User: What are the target and the starting design, and how do they sit together?

Expert: The target is a PadR N-terminal domain-containing transcription regulator from Eubacteriales.

Target sequence: MKNMASLEETIKENFRYGITDMLILKLLTEEDKYVYQITRDLEEKSNGVFKVSKVSLYIPLNRMAQRHFVEEYKMPIKGGRYRKYYRITETGRNYLNFMEKEYRALHKSTLQIMRGGTETPPRGKAN

Starting 65-residue minibinder: MPSIEELKEQLKRLAEKNASSKNAEPVIYALMVADDSDLTPEDIEEIISRLEKELRRERRRRRRQ

Backbone model:
């Protein structure tokens, strides 16, 4: 019975969709990065939870550039080629702060509801 | 497997076919692929597949309105 695999992927995609922009912006506060670095850092820092393909980041990055949350610039690399880097802007930092606050509130509320179903460990052992 | 040049041309044609659409994604992908030297043929195939799937969904939704 393999009728759940497509649903599982859809659920994962839905959960990640609203969070990925925030995480991209957060990574860019550390240093300017190109797309491959962003995918690598997402996967490594999330212990595999945010395992995304390089191409899945192009639309979010373009959207954030159009909104002036990030800037693009090219750096020369070996062989006469160029690599496109992204840099967070001041506007992007302000948006990141807003997203972090909204996410923390959402996450806290979600866990409070979910804990109502799983929160009853013996009183003397856990929070 | 089509060459990277053939796949870029497929994507460009898909973008041209949809240039007047409210959905700007085909044009955005075509421009970014043209400007990125780190993409593989597999990456471009994935982009085309995503676009075709999304465009089919949009066509079905519009027919009901």
């Amino acid at each position: 019975m393999k009728n759940m695999a497509s649903l599982e992927e859809t659920i994962k995609e839905n959960f990640r969709y609203g969070i990925t922009d925030m995480l991209i912006l957060k990574l860019l506060t550390e240093e300017d990065k190109y797309v491959y670095q962003i995918t690598r850092d997402l996967e490594e820092k999330s212990n595999g939870v945010f395992k995304v393909s390089k191409v899945s980041l192009y639309i979010p990055l373009n959207r954030m550039a159009q909104r002036h949350f990030v800037e693009e610039y090219k750096m020369p690399i070996k062989g006469g080629r160029y690599r496109k880097y992204y840099r967070i802007t001041e506007t992007g930092r302000n948006y990141l702060n807003f997203m972090e606050k909204e996410y923390r509130a959402l996450h806290k509320s979600t866990l409070q509801i979910m804990r109502g179903g799983t929160e009853t460990p013996p009183r003397g052992k856990a929070n | 497997m089509p060459s990277i040049e053939e796949l870029k041309e497929q994507l460009k044609r898909l973008a041209e076919k949809n240039a007047s659409s409210k959905n700007a994604e085909p044009v955005i992908y075509a421009l970014m692929v043209a400007d990125d030297s780190d993409l593989t043929p597999e990456d471009i195939e994935e982009i085309i597949s995503r676009l075709e799937k999304e465009l089919r969904r949009e066509r079905r939704r519009r027919r009901r309105q």

The binder's second and third helices lie against a helical patch of the target around V55, Y58 and I59. The acidic loop between them reaches the target's K54 and a strand carrying R81, Y82 and R83. All structures and binding changes discussed here are computed, and none is confirmed by measurement.

User: What does E25F do to the binder?

Expert: Predicted affinity falls. E25, in the second helix, rests against the target's I59, whereas the phenylalanine variant cannot be placed reliably on the target. A ring might seem a natural partner for isoleucine, but it may be too bulky or rigid here. The starting design stays.

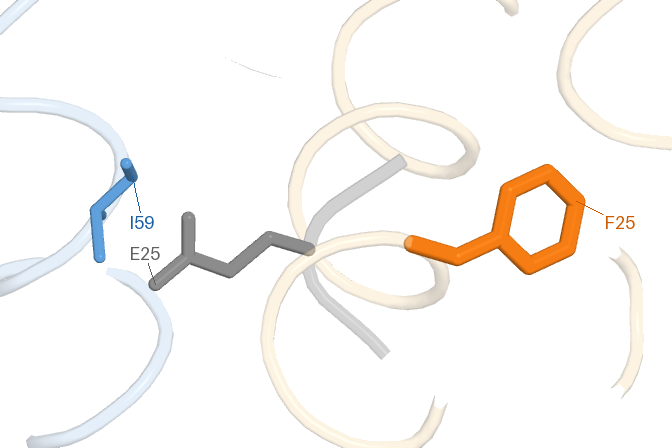
E25F beside the target's I59, with the old side chain gray, the new one orange and target residues blue. Here and below, any dashes link polar atoms that lie close in one sampled model; some don't hold up in repeat predictions, and the text doesn't count them.

User: How about D38P, in the loop?

Expert: It lowers predicted affinity, leaving the binding position uncertain. D38 forms salt bridges with the target's R81 and R83 and a backbone hydrogen bond to the target's K54. Proline removes the charge and restricts the backbone, and either could undermine these links.

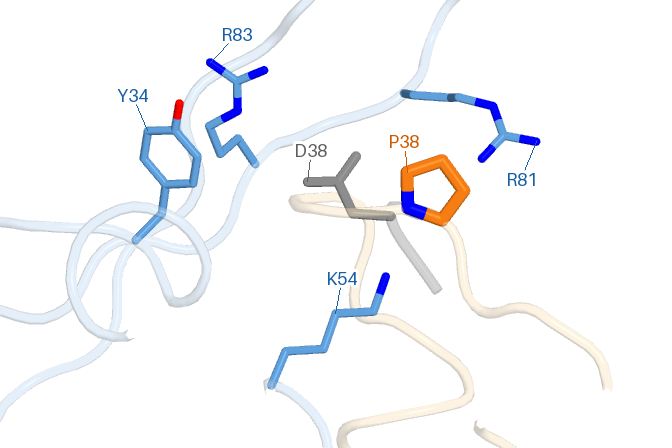
D38P with the target's Y34, K54, R81 and R83.

User: What happens with S37P+K53R?

Expert: Predicted affinity rises, making this the best design so far. In the loop, S37 touches the target's R81 and hydrogen-bonds to the backbone of its Y82. P37 gives up that bond but nestles against the target's I77, R81 and Y82, and may also stiffen the loop. Binder position 53, in the third helix, has no lasting contact as lysine or arginine. Proline is the more visible explanation, though the two substitutions are not separated.

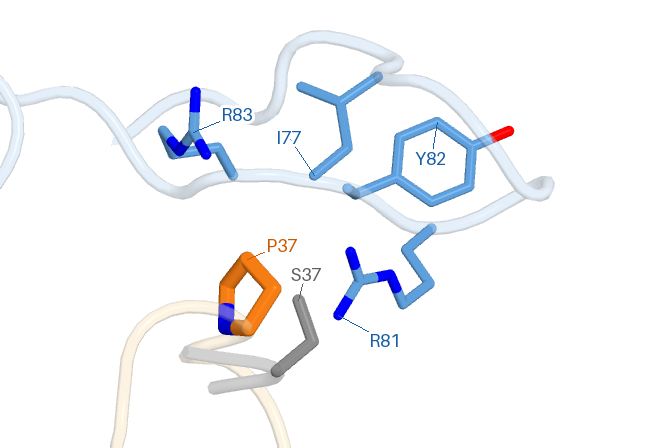
S37P with the target's I77, R81, Y82 and R83.

User: Building on that, what does E25F+P37L give?

Expert: A large fall in predicted affinity, with no dependable model of the complex. The pair replaces both the glutamate beside the target's I59 and the proline against its strands. E25F is already unfavorable alone in the starting design, so leucine's share is unclear.

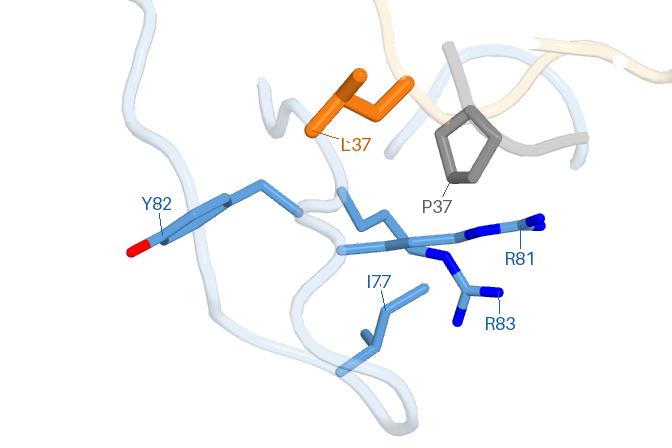
P37L with the target's I77, R81, Y82 and R83.

User: And P37Y+L39K?

Expert: Predicted affinity drops steeply, and the binder finds no clear placement. Tyrosine puts a large ring where the compact proline sits. Lysine replaces a loop leucine that leans on the target's Y58, bringing positive charge near the target's K54. Either could be responsible.

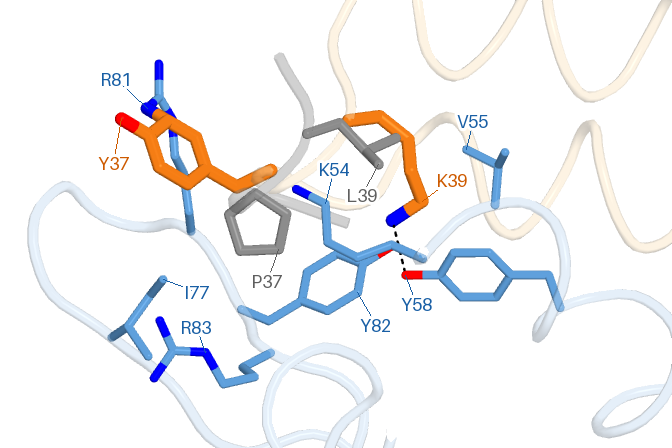
P37Y+L39K with the target's K54, V55, Y58, I77, R81, Y82 and R83.

User: What about M32S, in the second helix?

Expert: Predicted affinity declines. M32 lies against the target's Y58, while the short, polar serine only grazes the target's K84. The binder shifts: its Y29 gains contact with the target's N62 and hydrogen bonds to E72 and Y86, but its E25 and I28 lose their hold on the target's I59, and I28 also leaves N62. The new bonds apparently do not make up for the lost packing.

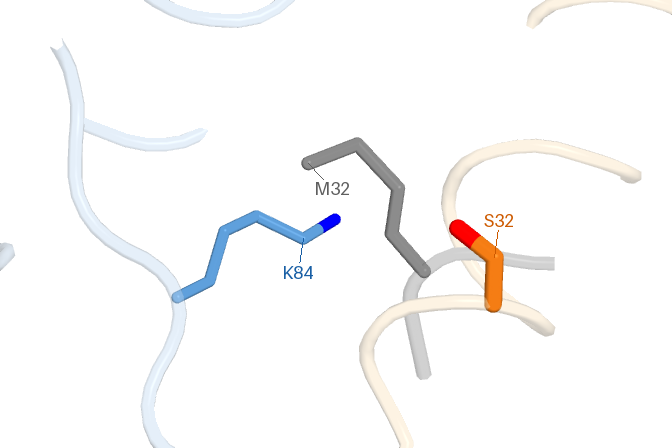
M32S near the target's K84, with the old binder laid onto the new pose.

User: How does I28R+D36V fare?

Expert: Predicted affinity falls sharply, and no trustworthy pose emerges. The binder's I28, in the second helix, touches the target's I59 and N62, and its loop residue D36 hydrogen-bonds to the target's Y58. Arginine brings a long, charged side chain to the first site, and valine cannot make that side-chain bond at the second. Their effects cannot be told apart.

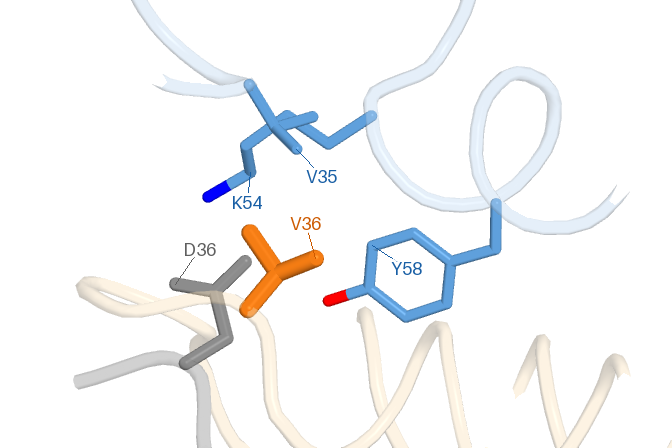
D36V with the target's V35, K54 and Y58, the variant laid onto the earlier design's pose.

User: What comes of Y29F+L39M?

Expert: The pair raises predicted affinity and joins S37P+K53R in the best design so far. In the second helix, F29 keeps the tyrosine's contacts with the target's Y58 and I59 and adds N62. In the loop, M39 reaches the target's V55 as well as Y58. The binder's V33 and D36 also settle against Y58, while its E25 and I28 draw away from the target. Closer nonpolar packing around Y58 is a plausible cause, but neither substitution can take the credit alone.

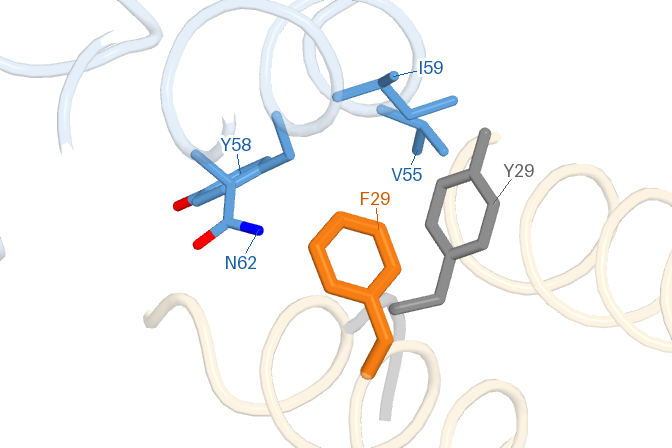
Y29F with the target's V55, Y58, I59 and N62.

User: What is the effect of D43E?

Expert: A large loss of predicted affinity. D43, in the third helix, pairs with the target's K54 and touches its V55. Glutamate keeps the salt bridge but loses V55. Contacts rearrange elsewhere too, with the binder's M39 leaving V55 and its R50 leaving the target's S56. This suggests that the length of the acid matters, even with its charge unchanged.

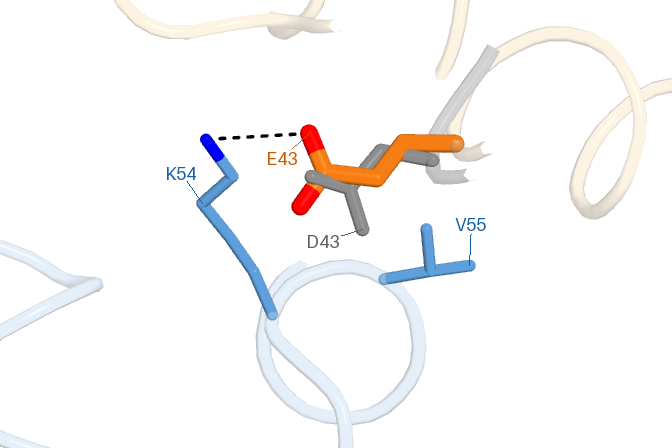
D43E with the target's K54 and V55.

User: And T40W, in the loop?

Expert: Predicted affinity goes down substantially. T40 only brushes the target's K54, and tryptophan finds no stable partner. The binder's M39 and D43 both lose the target's V55. Threonine often caps the start of a helix, so it may be holding these neighbors in position.

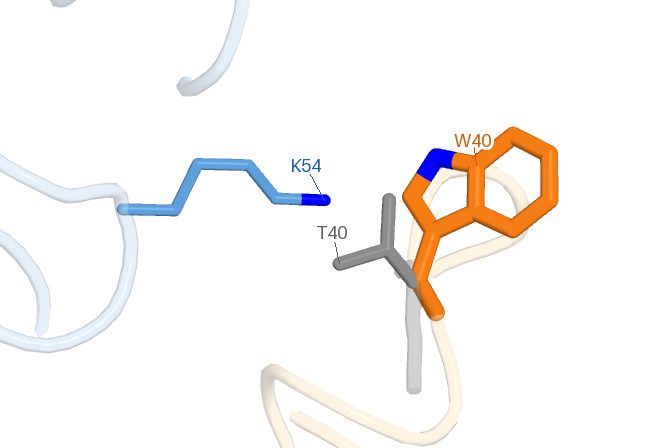
T40W beside the target's K54.

User: What does R63A change?

Expert: It brings a steep fall in predicted affinity. Neither residue, near the end of the binder's third helix, makes sustained contact with the target. The binder's M39 loses the target's V55, but the contacts do not explain so large an effect.

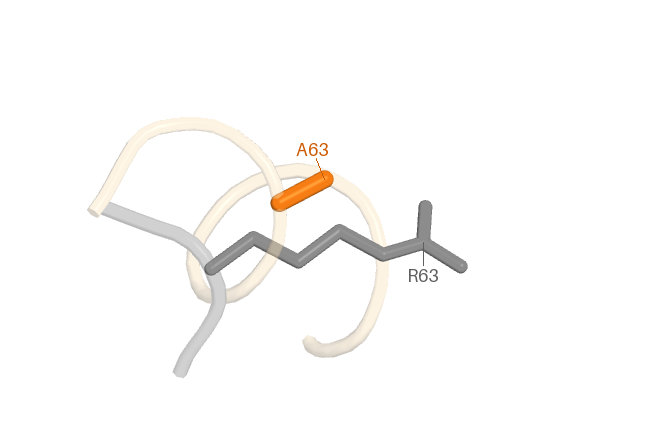
R63A, with no target residue close enough to be drawn.

User: How does P37E turn out?

Expert: Predicted affinity falls a long way. In the best design so far, P37 rests on the target's I77 and R83. Glutamate instead touches R81 and hydrogen-bonds to the Y82 backbone, much like the original serine. The binder shifts, regaining target contacts through E25 and I28 but losing some through F29, V33 and M39. Proline probably holds the loop in a shape that supports the surrounding packing.

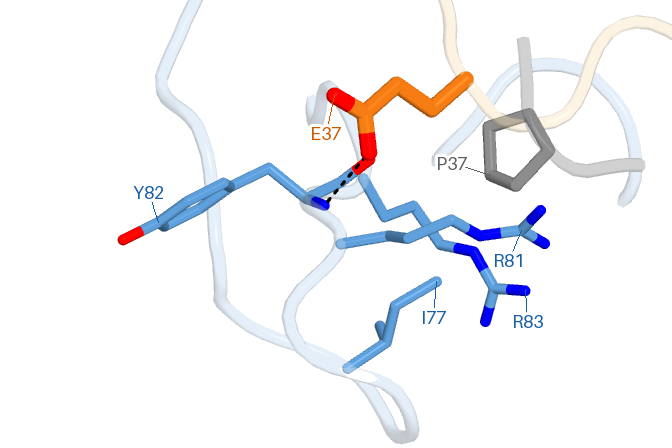
P37E with the target's I77, R81, Y82 and R83.

User: What about E45D, in the third helix?

Expert: Predicted affinity is much lower. Neither acid touches the target consistently, yet the binder's F29 and V33 come off the target's Y58, while its I28, M32 and D35 gain contacts. Aspartate suits helices less well than glutamate, so an indirect effect on shape is possible, though the contacts leave the cause open.

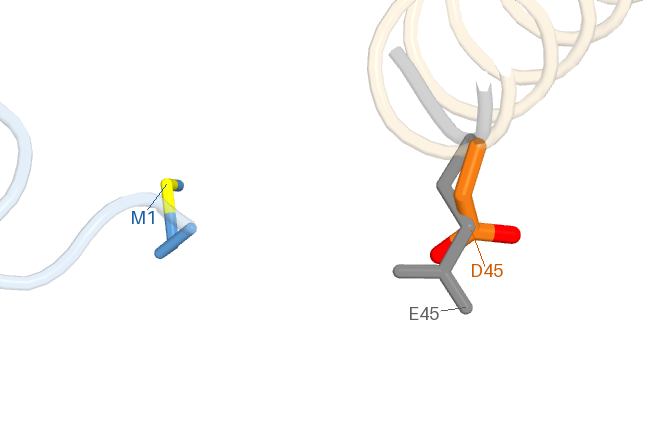
E45D with the target's M1.

User: What does P37E+D38W do?

Expert: It cuts predicted affinity heavily and leaves the binder without a settled position. Besides removing the proline, it puts a bulky, uncharged ring in place of the aspartate that pairs with the target's R83. P37E alone already causes a large fall, so tryptophan's contribution is unknown.

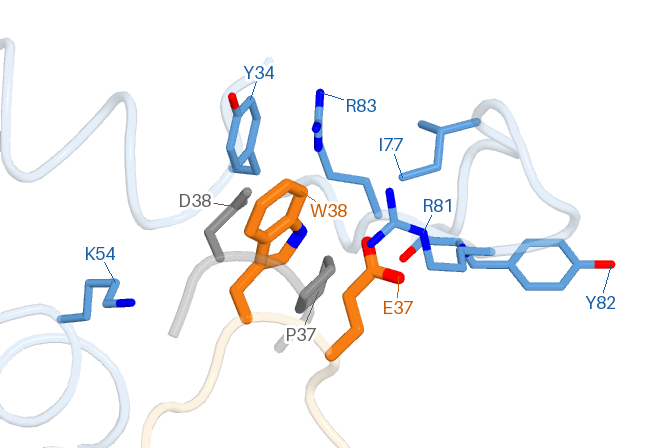
P37E+D38W with the target's Y34, K54, I77, R81, Y82 and R83.

User: And P37W+E45L?

Expert: Predicted affinity plunges, with no reliable arrangement to inspect. Tryptophan may crowd the target's I77 and R83, where proline fits, while leucine removes a charge from a binder position with no regular target contact. Either or both may be at fault.

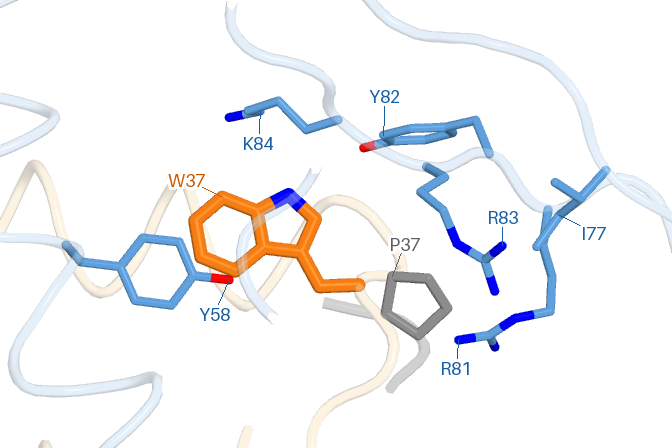
P37W with the target's Y58, I77, R81, Y82, R83 and K84.

User: What happens with I28T?

Expert: Predicted affinity rises, and the substitution is kept. By this stage the binder's I28 has no persistent target contact, and threonine makes none either. Elsewhere, the binder's M32 comes to rest on the target's Y58, and its D38 on the target's Y36 and K54. A smaller, more polar residue may let the second helix settle better, but the link is indirect.

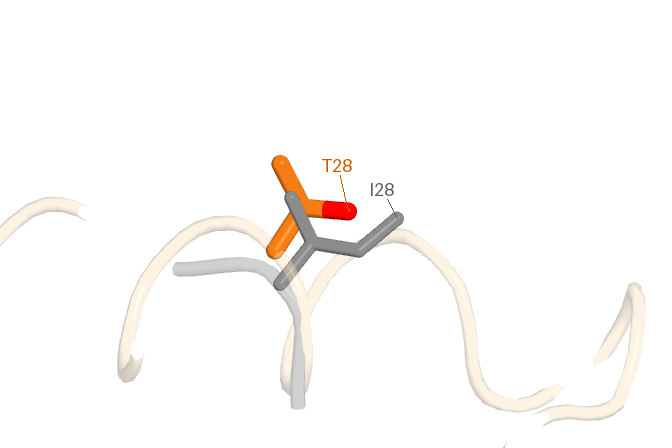
I28T, with no target residue close enough to be drawn.

User: Which design comes out best overall?

Expert: The one carrying I28T+Y29F+S37P+L39M+K53R. Its predicted affinity is far above that of the starting design, and its interface is modelled with confidence.

Final sequence: MPSIEELKEQLKRLAEKNASSKNAEPVTFALMVADDPDMTPEDIEEIISRLERELRRERRRRRRQ

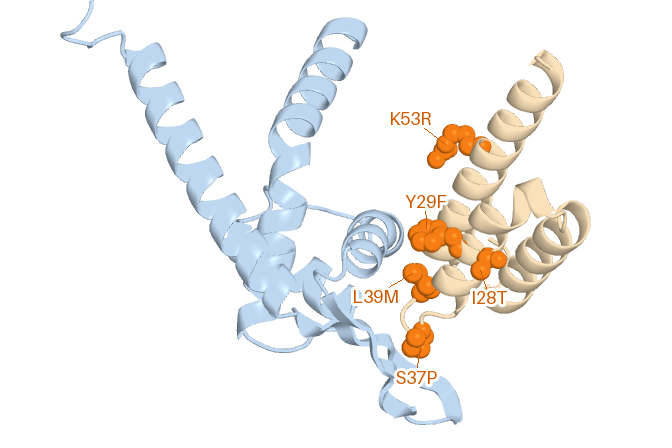
The whole final complex, with the target pale blue, the binder pale orange and the side chains that differ from the start as orange spheres.

User: So what does this target want from a binder?

Expert: The predictions favor nonpolar cover over the target's V55, Y58 and I59, supplied by the binder's F29, M32, V33, M39 and I47. Around that patch they favor well-placed acids: the binder's D36 hydrogen-bonds to the target's Y58, D38 pairs with R83, D43 with K54, and E46 hydrogen-bonds to S53. At binder position 37 they favor a compact, rigid proline against the target's I77, R81 and Y82, while position 28 can be small and polar.

They argue against bulky rings at binder positions 25 and 40, serine at 32, proline at 38 and a longer acid at 43. Every variant that replaces P37 fares much worse, although only P37E is tried alone. Even the binder's E45 and R63, which make no steady contact, are best left in place, since changing them is predicted to weaken binding greatly.